# Designing a minibinder against a Burkholderiales 2'-5' RNA ligase

An isoleucine on a surface loop is the landmark of this site on a Burkholderiales 2'-5' RNA ligase. Leucines and phenylalanines from our 73-residue starting minibinder gather around it.

Target sequence: MPYFMPADAFSAPTYIVLDLPQPACAEVLAMRQRFDQYQAGLPPEITVAGSSGVGTIAQGQDPLHVFRAVAAVARRHLPFACSFESMRRFPGVPVFWLCPRDRAPFDALHRALLDSGIKFDGSPFPFNPHCTISSTIELSKHQETELLTSPVPQMEFFLDELRVYQVAGREAHLLQSFALGG

Starting binder: SEESVEEALKRLGNKALYRVYQVLKKYPNSPKVRRAIRALESLVEVLLNSDADSEEISEKLEEFSDEFGELFR

Structure prediction before any mutation:
Amino acid sequence: MPYFMPADAFSAPTYIVLDLPQPACAEVLAMRQRFDQYQAGLPPEITVAGSSGVGTIAQGQDPLHVFRAVAAVARRHLPFACSFESMRRFPGVPVFWLCPRDRAPFDALHRALLDSGIKFDGSPFPFNPHCTISSTIELSKHQETELLTSPVPQMEFFLDELRVYQVAGREAHLLQSFALGG
Amino acid sequence: SEESVEEALKRLGNKALYRVYQVLKKYPNSPKVRRAIRALESLVEVLLNSDADSEEISEKLEEFSDEFGELFR
Repeated sequence: MPYFMPADAFSAPTYIVLDLPQPACAEVLAMRQRFDQYQAGLPPEITVAGSSGVGTIAQGQDPLHVFRAVAAVARRHLPFACSFESMRRFPGVPVFWLCPRDRAPFDALHRALLDSGIKFDGSPFPFNPHCTISSTIELSKHQETELLTSPVPQMEFFLDELRVYQVAGREAHLLQSFALGG
Repeated sequence: SEESVEEALKRLGNKALYRVYQVLKKYPNSPKVRRAIRALESLVEVLLNSDADSEEISEKLEEFSDEFGELFR
């Protein structure tokens, strides 16, 4: 059943993501706990509408229209396997992230969202599916080296839901979930 | 006269913040990037203020961290 929200429901940054299931979730949180207390407080996820590509959900849209469009995208895409291939750093900034081994399912979801009729804010960055480990500016050079040489989680896990999150301060608020294939 | 963010960062001597600014300034047309730069500016001002207490510094650091984290979420 779609959730009804006010017309300004997307006034704070609103993302479409796939949350990491256990035990991958716990492993990422353990890495975050060592390096970035801000990231350690957020659910581990891979974003398909957020910092790159189409951007966050633009405000001023009917929430029912948006949620129906996300549901339609979710119904058309099966759950899929994911694993991480490497720890990477964005050039010139202290942002460290896990790179999915196969980005094709994320690219397919992202393209479907682009074509969905949802209005997005845009982004200066090309779409890049990733799981952030640390974005703190307080890391020492030693800590950055430790992060880059950290063992990458080796397990394969299934991603089976699109989730719509709104971020307020340091909290992520789940607005709605949509099962892939469902 | 007001000091530019770049001049203030050089005076502060924090290499990590300076590099972050050099990346962010490449995207002047992004409203999210402009917000992060404004938050960085406020943080630098507090870091250079000899009278600022740890709570004031922590508040500005948190504000910048939130804006910066959003850029890469």

All structures here are predicted, and effects on binding are computed from them rather than measured.

That isoleucine is the target's I137. The site also offers a hydrophobic patch (F90, V93, P94, V95), a loop carrying P124 and F125, and a charged R170. The binder engages mainly through helices 2 and 4 and the loop after helix 2. Each mutant is made from the best design so far and compared with it.

## F to M at position 68, L to I at position 71, R to N at position 73

The binder's F68 lies against target V93, P94, V95 and I137, and its neighbor in helix 4, L71, grazes target S51 and F125. The binder's terminal R73 rests on target Y15 and V167.

This variant is predicted to bind much worse. M68 keeps only target V93, I71 meets F125, and N73 exchanges its predecessor's packing for hydrogen bonds to target S51 and T132. Lost hydrophobic coverage is a plausible cause, though no single mutation can be blamed.

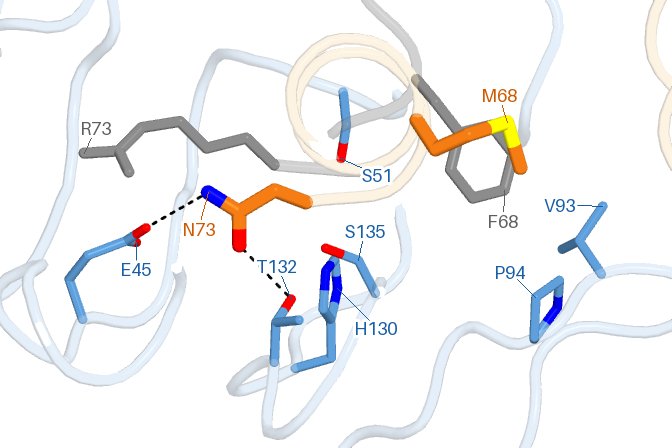
R to N at position 73 and F to M at position 68, with old side chains gray, new ones orange, and target residues, including S51, V93, P94 and T132, blue. Dashes in these pictures mark polar contacts in a single prediction; a bond that most other predictions lack is treated as absent in the text.

## K to S at position 32

The binder's K32, in helix 3, hydrogen bonds to target T56. With serine in place, the binder appears in the prediction to match the best design so far. S32 has no lasting contact, so that bond probably contributes little. Lysine stays.

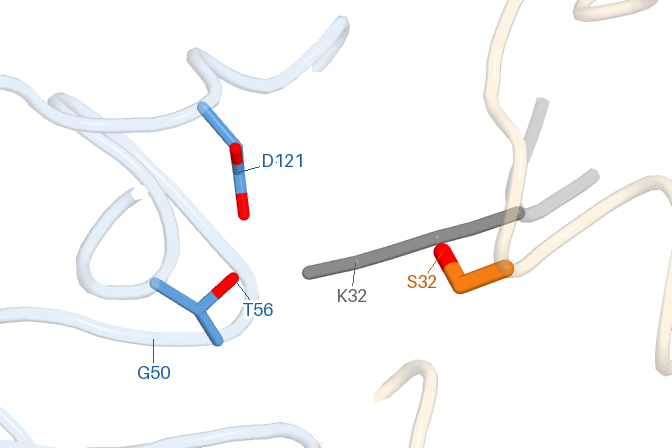
K to S at position 32, with target G50, T56 and D121.

## L to M at position 61, L to A at position 71

The binder's L61, in helix 4, touches target I137, while its L71 only skims the target. For predicted binding, the pair is severely detrimental. The complex cannot be modelled reliably, leaving no contacts to explain the loss.

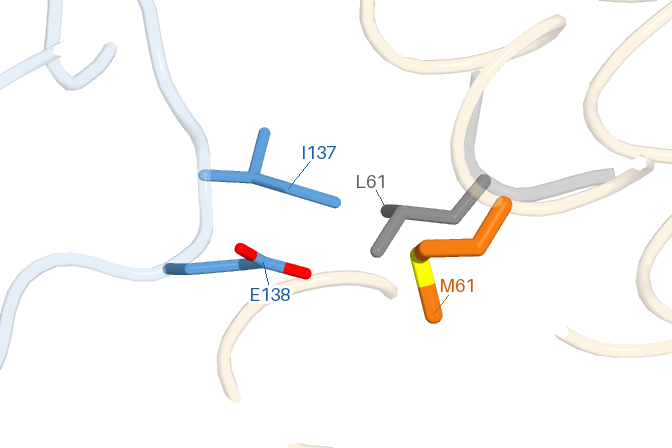
L to M at position 61, with target I137 and E138.

## L to N at position 71

Here the binder's L71, at the fringe of target S51 and F125, changes alone. The asparagine variant is predicted to bind worse. N71 touches just as lightly, but the backbone of binder R73 loses its hydrogen bond to target T47. Leucine may help position the binder's tail, and asparagine is both polar and a poorer helix former.

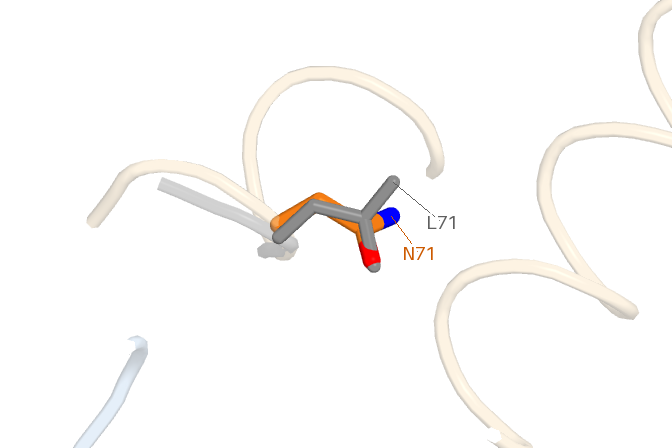
L to N at position 71, with no target residue near enough to draw.

## S to Q at position 65

The binder's S65, in helix 4, just brushes target R170. With glutamine in place, the modelled binder outperforms the starting design, and the mutation is carried forward.

Q65 lies along target T136 and I137, hydrogen bonding to T136 and the I137 backbone, while binder F68 gains target S135. The longer side chain apparently delivers an amide to polar groups that serine cannot reach.

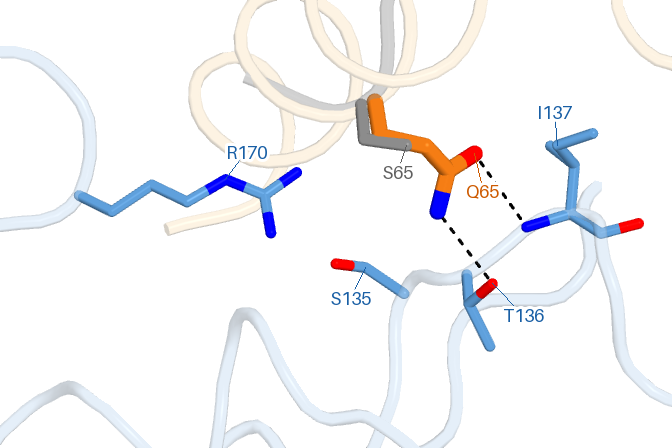
S to Q at position 65, with target S135, T136, I137 and R170.

## E to H at position 62

The binder's E62, in helix 4, leans on target R170. As far as predicted binding goes, histidine is neutral, and it is not kept. H62 leans on the same arginine, suggesting that this contact does not require a negative charge.

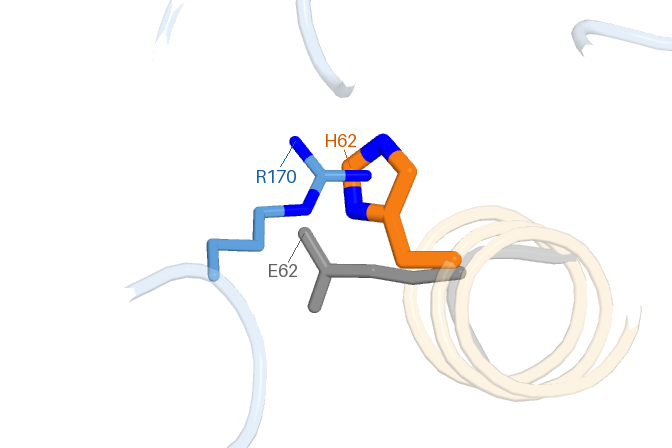
E to H at position 62, with target R170.

## V to A at position 20, F to L at position 64

The binder's V20, in helix 2, meets target P94, and its F64, in helix 4, meets target I137. The double mutant is predicted to bind worse.

A20 gives up P94 and makes a main-chain hydrogen bond with target G92. L64 still reaches I137, but binder Q65 loses its bond to that residue's backbone. Shrinking both side chains may loosen the fit around this loop.

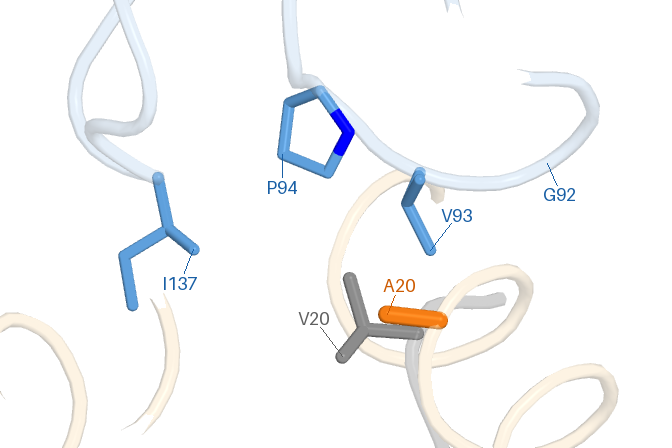
V to A at position 20, with target G92, V93, P94 and I137.

## S to Y at position 30, G to A at position 69, F to Y at position 72

The binder's loop residue S30 touches target P124. In helix 4, G69 barely reaches target Y38 and S135, while F72 sits on target F90, V93, V95 and F125. With these mutations, the binder is expected to outbind the best design so far, and all three are carried forward.

Y30 offers a ring to P124, A69 settles against Y38, and Y72 retains F90, V93 and V95. Added contact surface and alanine's preference for helices could both help, even though binder L17 and L61 slip off target I137. The credit cannot be divided.

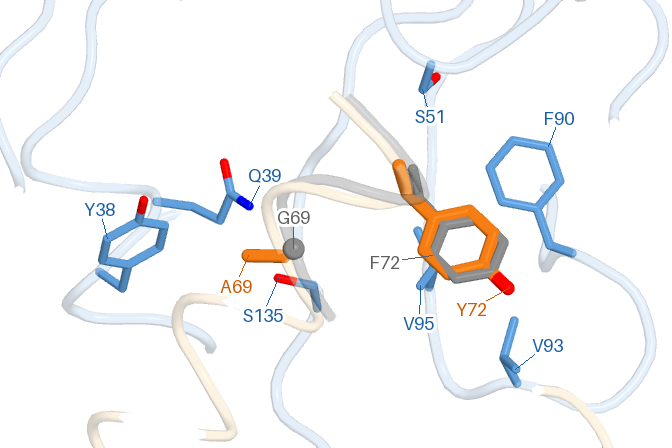
F to Y at position 72 and G to A at position 69, with target Y38, F90, V93, V95 and S135.

## K to R at position 32

The binder's K32 now only skirts target Y15, G50 and T56. Arginine is neutral for predicted binding and is not adopted. R32 reaches target P13, but since serine also changes little, this position seems permissive.

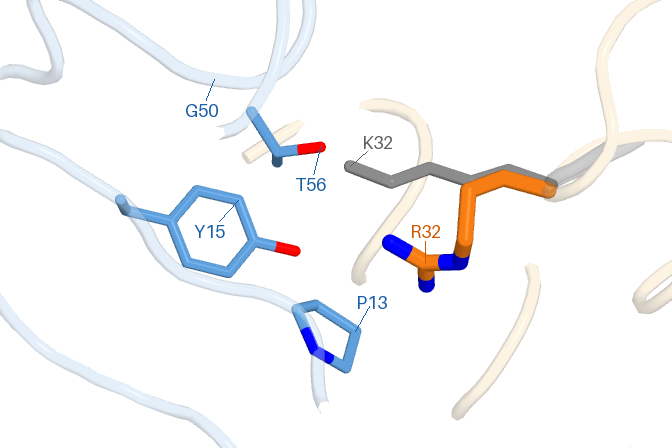
K to R at position 32, with target P13, Y15, G50 and T56.

## R to F at position 73

The binder's R73 rests on target Y15 and V167, its backbone bonded to target T47 and S51. The phenylalanine variant is predicted to bind about as well, so arginine stays.

F73 keeps the packing and adds target Y38 and L42, but binder D66 leaves Y38 and binder E70 loses a hydrogen bond to Y15. Gains and losses may cancel.

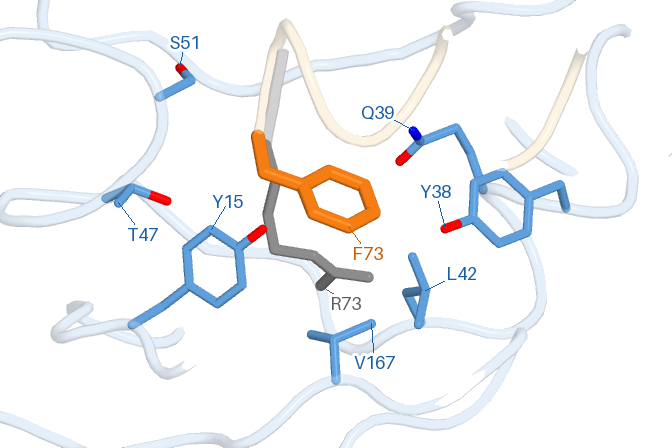
R to F at position 73, with target Y15, Y38, L42 and V167.

## Y to F at position 27, Y to H at position 30

Both binder tyrosines sit in the loop after helix 2 and touch target P124, with Y27 also reaching F125. With these replacements, the modelled binder underperforms the best design so far.

F27 keeps its partners, and H30 adds contact with target S123 and a hydrogen bond to the G122 backbone. Elsewhere, binder V20 leaves target P94, and binder R19 approaches the like-charged target R89. Those shifts may account for the loss better than the local contacts do.

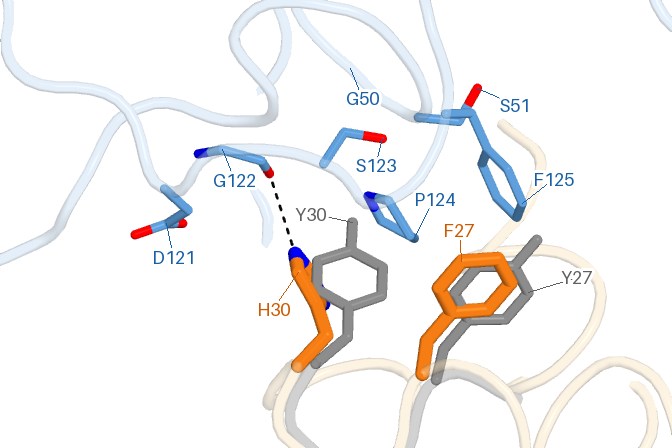
Y to H at position 30 and Y to F at position 27, with target G122, S123, P124 and F125.

## E to G at position 62

The binder's E62 now forms a salt bridge with target R170. For predicted binding, glycine is neutral, and glutamate stays. G62 hardly touches the arginine. Together with the histidine result, this suggests a dispensable ion pair, perhaps because water competes for both charges.

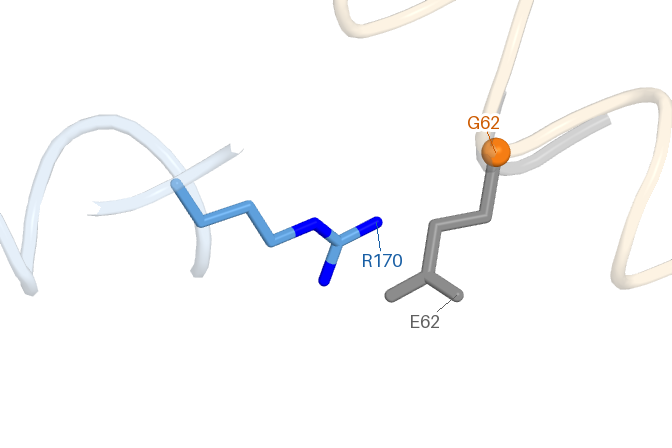
E to G at position 62, with target R170.

## E to S at position 70

The binder's E70, in helix 4, hydrogen bonds to target Y15. The serine variant is predicted to bind about as well and is not kept. S70 bonds to Y15 through both side chain and backbone, so a small polar residue seems sufficient.

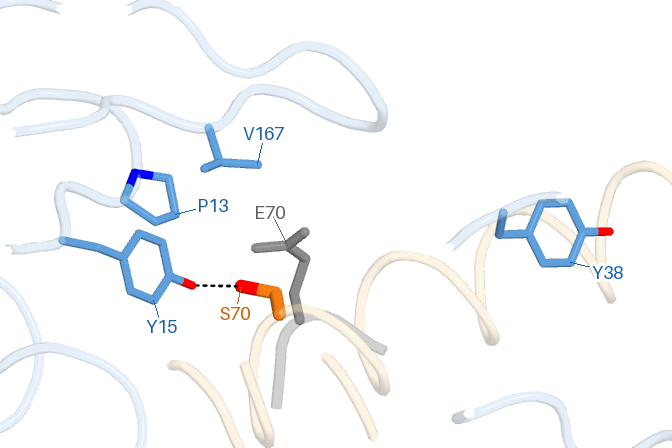
E to S at position 70, with target P13, Y15, Y38 and V167.

## Y to F at position 27, F to Q at position 64, R to I at position 73

The binder's Y27 covers target P124 and F125, its F64 covers I137, and its R73 covers Y15 and V167. With these mutations, the prediction falls far below the best design so far, and no dependable binding mode emerges. Putting polar glutamine against I137 is a reasonable suspect, but there are no contacts to check this against.

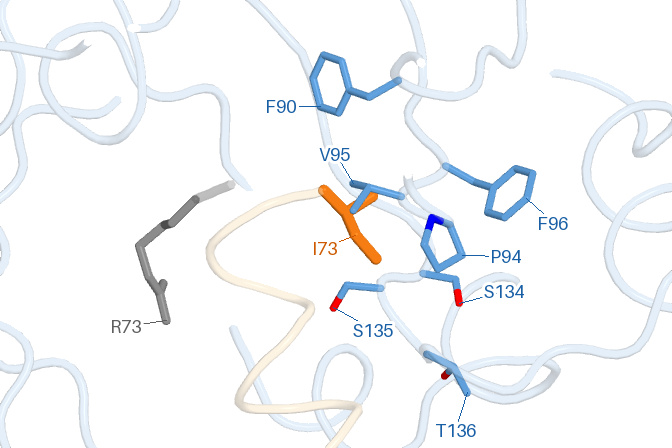
R to I at position 73, overlaid on the earlier design's pose, with target F90, P94, V95 and S135.

## L to F at position 71

The binder's L71 still makes only glancing contact with target S51 and F125. For predicted binding, phenylalanine is strongly detrimental. F71 actually gains packing against target P124 and F125, so the contacts do not explain the loss. Given the asparagine result, leucine's particular shape may matter for seating the end of helix 4.

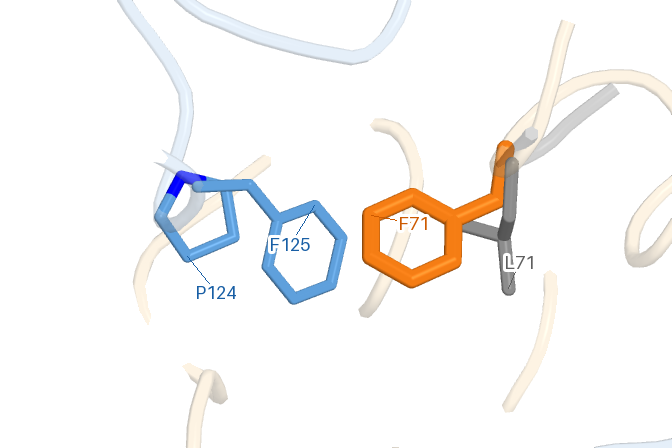
L to F at position 71, with target P124 and F125.

## A to K at position 16, Y to L at position 27

The binder's A16, in helix 2, touches target I137 and E138, and its Y27 lies on target P124 and F125. This variant is predicted to bind better, and both mutations are carried forward.

K16 runs along I137, hydrogen bonds to the target backbone at I137 and L139, and forms a salt bridge with target E144. L27 keeps F125, while binder P28 takes up P124. Lysine suits a spot where a hydrophobic surface leads to carbonyls and an acid, though its effect cannot be separated from the leucine's.

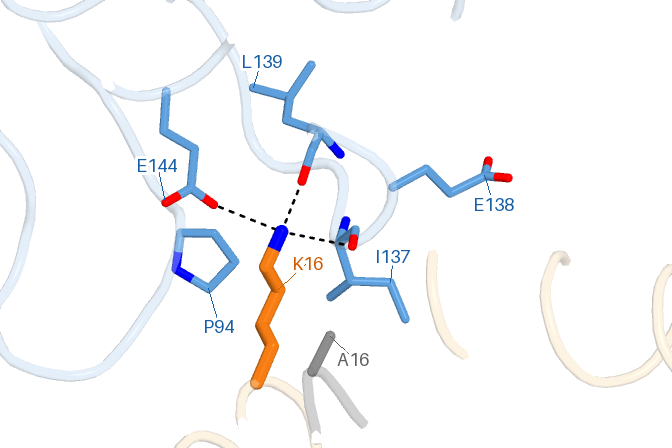
A to K at position 16, with target I137, E138, L139 and E144.

## L to W at position 17, P to S at position 28, Q to I at position 65

The binder's L17, in helix 2, touches target I137, its loop residue P28 touches target P124, and its Q65 hydrogen bonds to target T136 and I137. With these mutations, the modelled binder falls far short of the best design so far.

W17 still meets I137, but S28 loses steady contact, and I65 lies against target E138 with no side-chain hydrogen bonds. Losing glutamine's bonds probably contributes, given its earlier benefit, although the other changes may too.

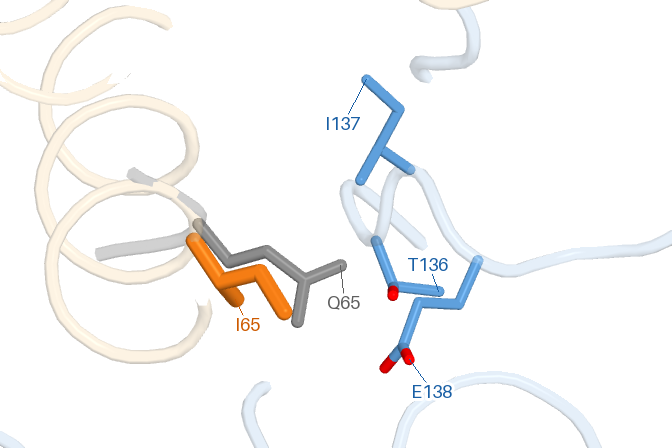
Q to I at position 65, with target T136, I137 and E138.

## What this target wants from a binder

The best design overall carries K16, L27, Y30, Q65, A69 and Y72. It is predicted to bind far better than the start, with a confidently modelled interface.

Final binder: SEESVEEALKRLGNKKLYRVYQVLKKLPNYPKVRRAIRALESLVEVLLNSDADSEEISEKLEEFQDEFAELYR

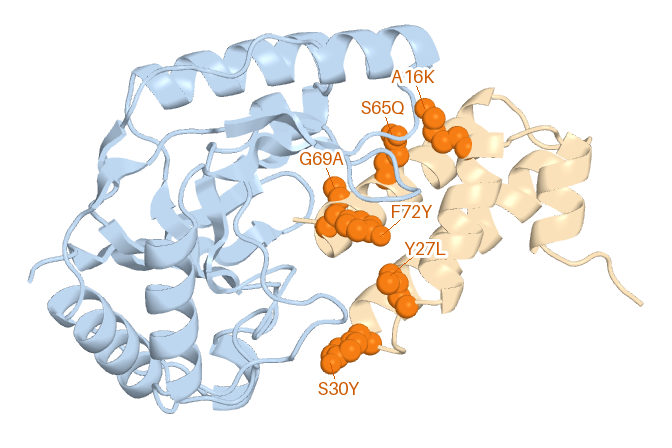
The final complex, with the target pale blue, the binder pale orange, and side chains that differ from the start as orange spheres.

The predictions favor surrounding target I137 with hydrophobic side chains at binder positions 17, 61, 64 and 68, while long polar residues reach the loop's backbone. Binder Q65 is the one improvement shown in isolation, and binder K16, which also reaches target E144, plausibly works in a similar way.

On the target's F90 to V95 patch, the favored design places aromatics at binder positions 68 and 72 and valines at 20 and 23. Binder L27, P28 and Y30 cover target P124 and F125, and A69 fits against target Y38. Support for these choices comes from contacts and combined mutations.

Binder positions 32, 62 and 70 tolerate the substitutions tried, and position 73 accepts arginine or phenylalanine. The predictions argue against replacing binder L71, however light its contacts look, and more tentatively against removing the amide at 65 or shrinking the hydrophobic residues at 20, 64 and 68.